# Shaping a minibinder against a metallophosphoesterase

The target is a metallophosphoesterase from Alphaproteobacteria: MPQTWFTSDTHFGHANVIEYSNRPFVDIQAHDEALIAAWNARVANSDEIWHLGDFALGLDATALARVFRRLHGRKHLIVGNHDAKAVLRLPWSSPPRQMHEIIVEGRRVVLCHYAMRSWRRIHKGAVHLYGHTHGTIPGTRHSEDAGVDAWDYAPVILSDLLTRMAVNTRIEDELVSASASTSV

The starting binder has 90 residues: MKSVEEMNKKELQKFIRKLVKQVEKLGNKELDKDILELVKKGGPSPKAIEAVAKKVEKEYKKNKGNPKKRGYVAILILIMILLKILLKKS

Backbone model:
């Protein structure tokens, strides 16, 4: 049975991200190869993977295409702020989108590169996955950073994301406000 | 830049040594020594490669999911892949 995976902010080819995000790699070769290895160790060719943006920066078209071809799975992009036209033109398994809703194992999942304060069907158990923050913004009860900086530089499955969300202490403002309203 | 699948045995061994040096302050000294002995000039036997790969896998399982070891875990995964490639070329 195919699995659905999530990742974000891989920044393939972006040597400066190593310092900016304090990634524990000595150079861009070690960085990119470690991320490819971690992805392919988990993601099967028949699996789905949603990349929540900032896929690559600083690679020419040939190098970019090579990285993409080496990565297993049916790959989908939610567009990040650093995703140039060359990234958008890669053969993604669906058109790149700014925001999207999917259903995974019966759960509605709202996808955006940015962390959202509120999203459609939050009161009905929909969860939100994001990137951009490089693991620096703690998740909430129903939202979580899916990026490599938060997940051992590897893709993550929804059940692991839900497990982490369940122990997050911050509750979304919309849910807090609704609870206070009904308690009167 | 040449992908790890395109590397010859000497290039793989050099890359493995670089990765071990990257994690030497974070990792397991005995495992580091075993890996470095394995990738010395002269090429390791398939049995020696398999033995060290099992030790790397054990270290990976011990450390996966630990937020303080995220970089170490990522490098262990890469080393496991490089050892598998080295085994195929042996």

The site centres on a target helix carrying Gln29, Glu33 and a patch of alanines (30, 34, 37 and 38). Around it lie the target's Pro24–Asp27 loop, Arg66, Arg70, Asp152 and Tyr153. Every structure here, like every gain, loss or tie, is computed rather than measured.

Each mutant makes replacements in the working design, the best binder so far.

## The alanine patch and its neighbouring loop

The first replacement is p.Leu78Met, in binder helix 4, where leucine rests against target Glu33, Ala34 and Ala37. Adding it should make binding much weaker. No reliable binding arrangement emerges, perhaps because flexible methionine fits this shallow surface less firmly.

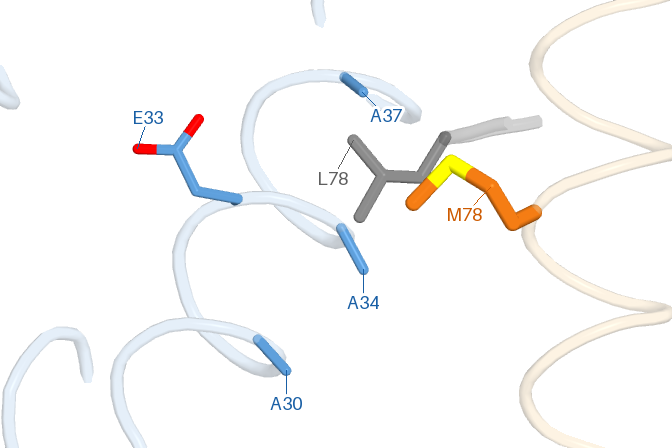
Replacement p.Leu78Met, old side chain gray and new orange, with target Ala30, Glu33, Ala34 and Ala37 in blue. Here and below, any dashes link polar atoms that lie close in one sampled model; only those that persist from model to model count as bonds in the text.

In helix 1, p.Lys18Tyr replaces a lysine that touches target Val26, forms a salt bridge with Asp27 and hydrogen-bonds to Gln29. In silico, affinity falls far below the working design's. The binder's placement becomes uncertain, plausibly because neutral tyrosine cannot supply the salt bridge.

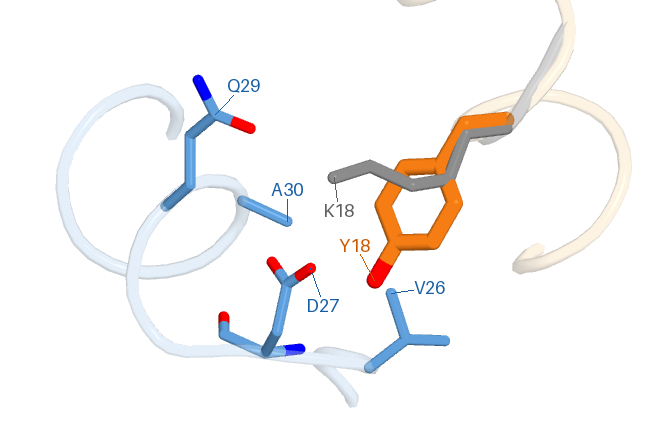
Replacement p.Lys18Tyr, overlaid on the earlier pose, with target Val26, Asp27, Gln29 and Ala30.

The next mutant combines p.Glu5Tyr, p.Phe15Asn and p.Ile77Phe. The original glutamate pairs with target Arg70, the phenylalanine covers Gln29, Ala30 and Glu33, and the isoleucine meets Ala37 and Ala38. Predicted binding afterwards is much weaker. Without a dependable complex, lost charge pairing, lost nonpolar surface and crowding all remain possible causes.

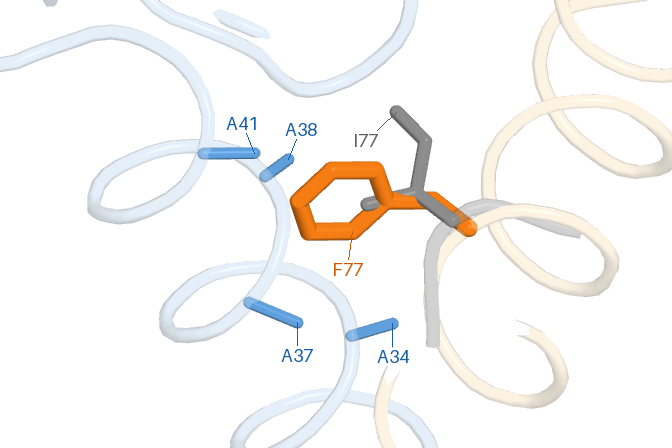
Replacement p.Ile77Phe, overlaid on the earlier pose, with target Ala34, Ala37, Ala38 and Ala41.

Replacements p.Val4Ser, p.Lys18Ile and p.Tyr60Trp change a loop valine against target Glu33, the lysine paired with Asp27, and a helix 3 tyrosine grazing Arg42. Together they should weaken binding greatly. The mutant has no clear placement. Losing the lysine is again a suspect, though not the only one.

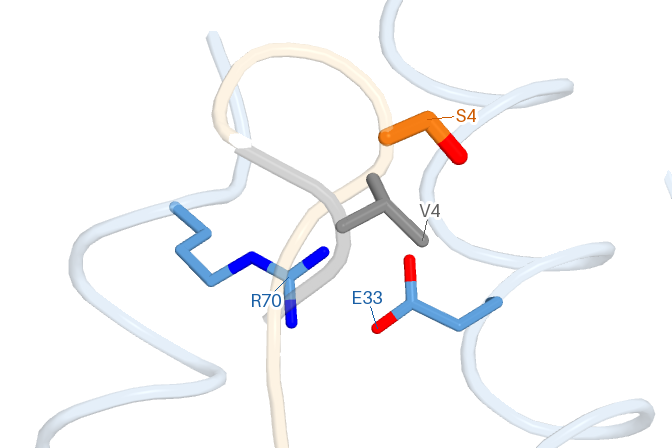
Replacement p.Val4Ser with target Glu33 and Arg70.

Another mutant carries p.Gln22Ser, p.Tyr60His and p.Leu78Phe. Binder Gln22 lies against target Phe25 and Val26 and hydrogen-bonds to the backbone of Pro24 and Val26; the tyrosine grazes Arg42, and the leucine covers the alanine patch. Computed affinity improves, and this becomes the working design.

Binder Phe78 keeps leucine's partners, Ser22 only brushes target Val26, and the histidine makes no lasting contact. Backbone hydrogen bonds appear from binder Lys2 to target Gln29 and binder Val4 to target Glu33, although binder Lys18 loses its hydrogen bond. A resettled N-terminal loop may help, but no single replacement can take the credit.

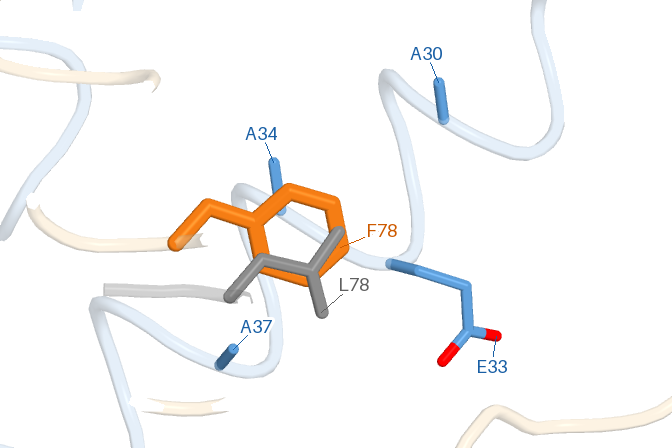
Replacement p.Leu78Phe with target Ala30, Glu33, Ala34 and Ala37.

## The binder's N-terminal loop

Next come p.Ser3Gln, p.Ser22Leu and p.Val73Lys. Binder Ser3 now skims target Glu33, Arg66 and Arg70, the other serine brushes Val26, and the valine leans on Asp152. Modelled binding after these changes is much weaker. No convincing complex forms, possibly because the longer side chains crowd the interface.

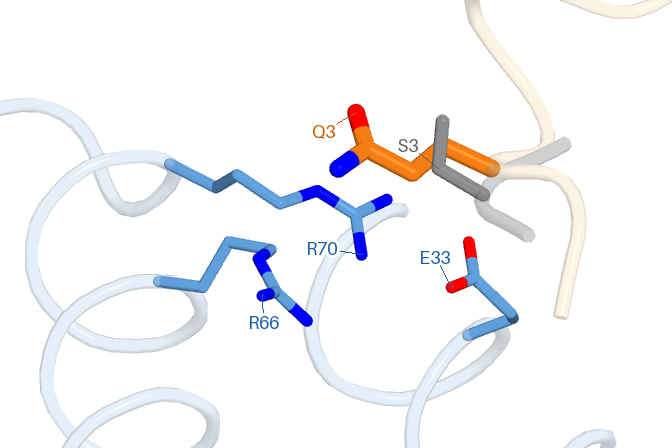
Replacement p.Ser3Gln with target Glu33, Arg66 and Arg70.

On its own, p.Ser3Pro changes that same lightly engaged loop serine. Adding it should make binding weaker. Proline settles against target Arg66 and Arg70, but binder Lys2 loses its backbone hydrogen bond to target Gln29, suggesting that the rigid ring restricts the loop.

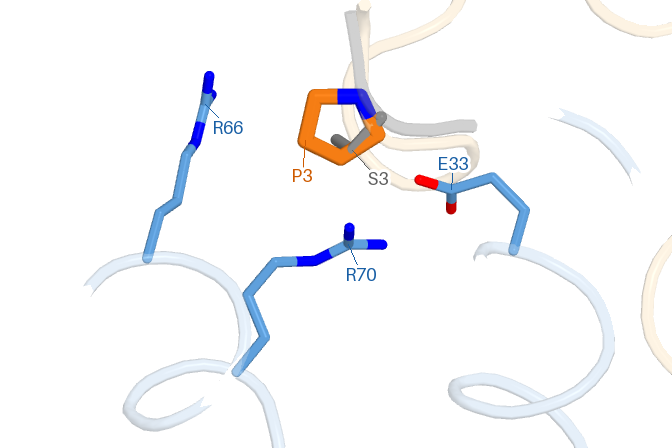
Replacement p.Ser3Pro with target Glu33, Arg66 and Arg70.

## Helix 4 and the loop together

Replacement p.Phe78Leu restores leucine where phenylalanine covers target Glu33, Ala34 and Ala37. In silico, affinity improves, making this the working design, with p.Gln22Ser and p.Tyr60His retained.

Leucine touches the same residues, but other contacts return: binder Ser3 with target Arg70, binder Phe15 with target Glu33, and binder Lys18's hydrogen bond to target Gln29. Binder Glu5 no longer sits near the like-charged target Glu33, while binder Lys2 gives up its backbone bond. The smaller side chain probably lets the whole interface seat better.

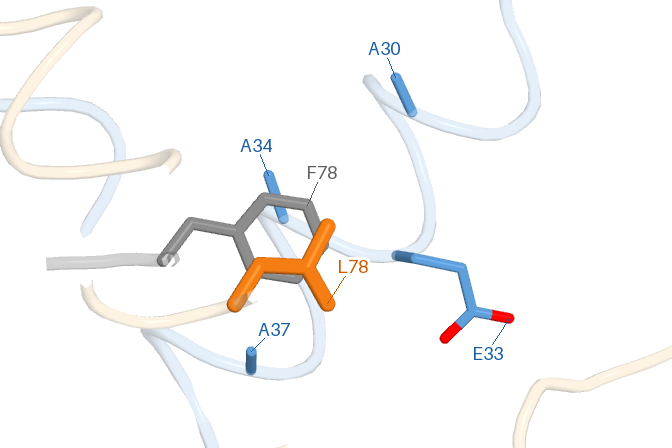
Replacement p.Phe78Leu with target Ala30, Glu33, Ala34 and Ala37.

The trio p.Ser3Arg, p.Glu6Asp and p.Leu78Thr alters the serine against target Arg70, a glutamate salt-bridged to Arg66, and the leucine on the alanine patch. Expected binding is far weaker. The complex is too uncertain to read, but charge repulsion, a shortened acid or a small polar residue on the patch could each contribute.

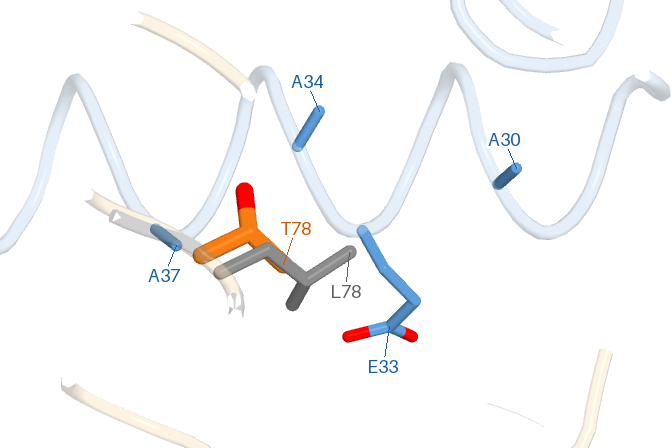
Replacement p.Leu78Thr with target Ala30, Glu33, Ala34 and Ala37.

With p.Ser3Pro, p.Leu19Asn and p.Ile77Val, the outgoing residues touch target Arg70, Ala30 and Ala37, respectively. This combination should loosen binding. Proline adds target Arg66 and valine adds Ala38, but asparagine hardly reaches Ala30, and binder Lys18 loses its hydrogen bond. These losses may outweigh the gains.

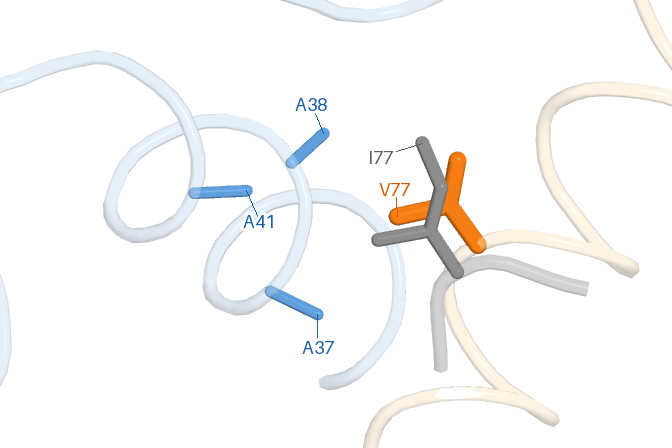
Replacement p.Ile77Val with target Ala37, Ala38 and Ala41.

Replacements p.Met1Ser, p.Ser3Pro and p.Ser45Asp affect a methionine on target Gln29, the serine on target Arg70, and a loop serine without a steady partner. Computed affinity is about level with the working design, which stays. The new serine still meets Gln29, proline touches both target arginines, and aspartate remains unengaged. Proline may cost less here because binder Lys2's backbone bond is already absent, or its companions may compensate.

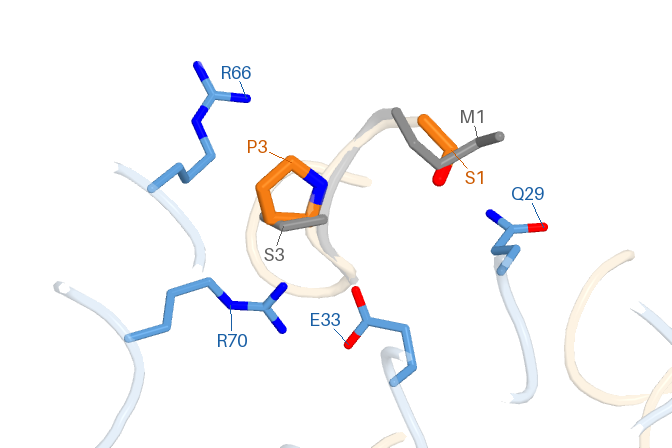
Replacements p.Ser3Pro and p.Met1Ser with target Gln29, Glu33, Arg66 and Arg70.

## Along the target helix

In helix 1, p.Phe15Met replaces the ring lying across target Gln29, Ala30 and Glu33. Predicted binding afterwards is much weaker. The binder finds no trustworthy position, which suggests that a broad, rigid ring matters beyond hydrophobicity alone.

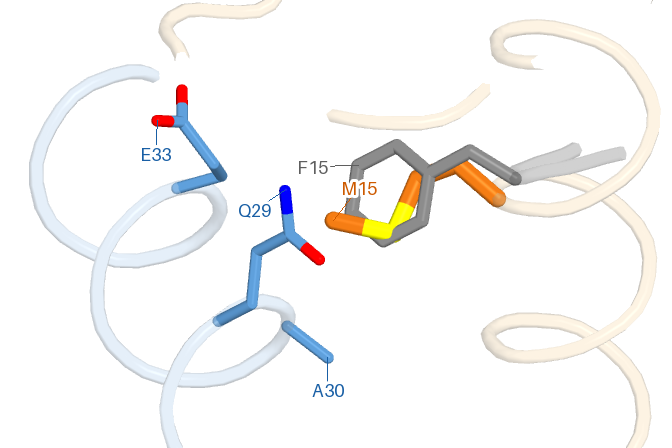
Replacement p.Phe15Met with target Gln29, Ala30 and Glu33.

The mutant with p.Met1Ile, p.Arg70Gln and p.Leu78Gly changes the methionine on target Gln29, the binder arginine salt-bridged to target Asp152, and the leucine on the patch. It should bind far more weakly. Its contacts cannot be assigned reliably. Glycine removes a side chain and tends to destabilize helices, though the lost charge could also matter.

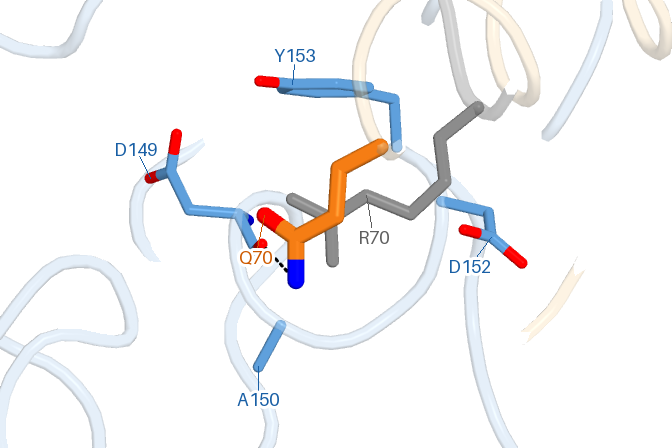
Binder replacement p.Arg70Gln with target Asp149, Ala150, Asp152 and Tyr153.

Alone, p.Leu78Val shortens the side chain spanning target Glu33, Ala34 and Ala37. In silico, affinity declines sharply. Valine touches only Ala34, so reach appears important against the target's short alanine side chains.

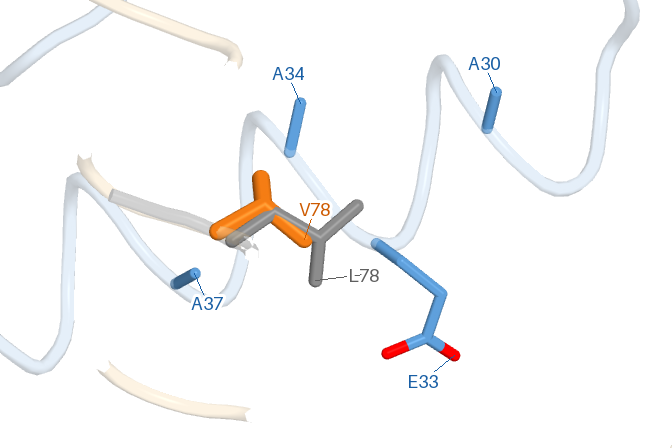
Replacement p.Leu78Val with target Ala30, Glu33, Ala34 and Ala37.

## Beyond the contact face

In helix 4, p.Leu87Lys replaces a leucine with no persistent target contact. Modelled binding is weaker. Lysine has no such contact either, so the interface does not explain the result.

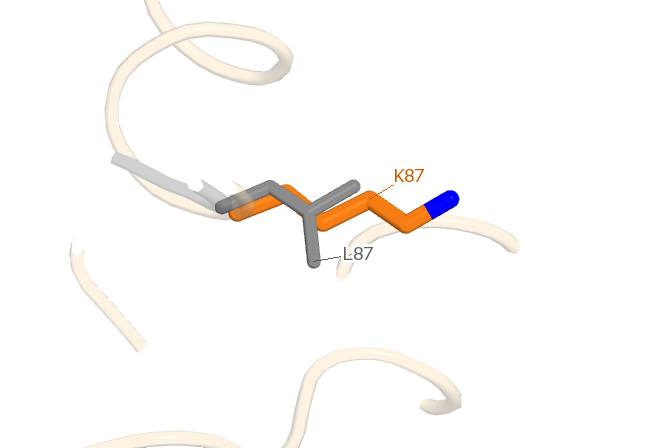
Replacement p.Leu87Lys, with no target residue close enough to draw.

In helix 1, p.Val20His changes another residue lacking a steady target partner. Adding it should weaken binding. Histidine also stays unengaged, but contacts shift: binder Phe15 and Lys18 lose their hold on target Gln29, while binder Lys2 and His60 gain hydrogen bonds. The bulkier residue may nudge its helix.

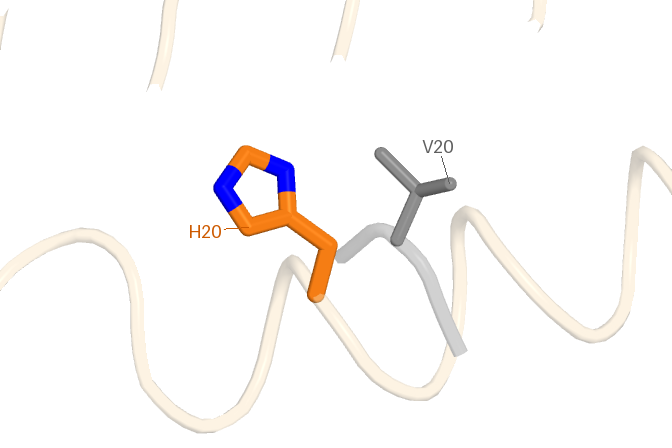
Replacement p.Val20His, with no target residue near enough to show.

## The whole interface

The best design carries p.Gln22Ser and p.Tyr60His: MKSVEEMNKKELQKFIRKLVKSVEKLGNKELDKDILELVKKGGPSPKAIEAVAKKVEKEHKKNKGNPKKRGYVAILILIMILLKILLKKS

It is predicted to bind far better than the start, with a confidently modelled interface. Neither replacement is tested alone, and the contacts do not readily explain the gain.

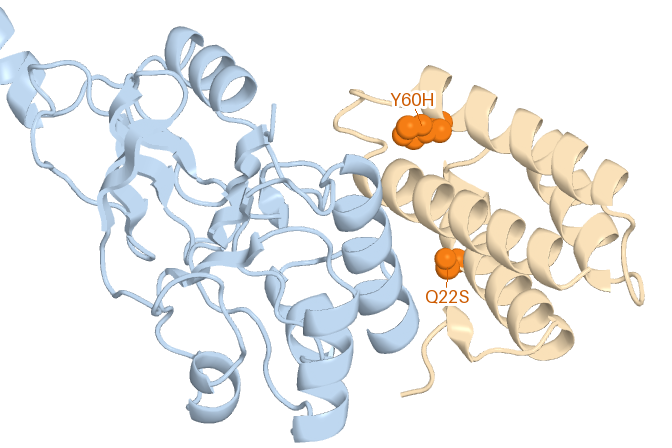
The final complex, target pale blue and binder pale orange, with side chains that differ from the start as orange spheres.

The predictions favor a binder with leucine at 78 on the alanine patch, phenylalanine at 15 across the target helix, and lysine at 18 beside target Asp27 and Gln29. They also favor serine at 22 together with histidine at 60. Less directly tested support comes from the binder's nonpolar Leu19, Ala74, Ile75 and Ile77, and from salt bridges joining binder Glu6 to target Arg66 and binder Arg70 to target Asp152.

They argue against methionine or short side chains at binder position 78, where phenylalanine is tolerated but second to leucine. They also disfavor losing the ring at 15 or the lysine at 18, and placing histidine at 20 or lysine at 87, even though neither sits against the target.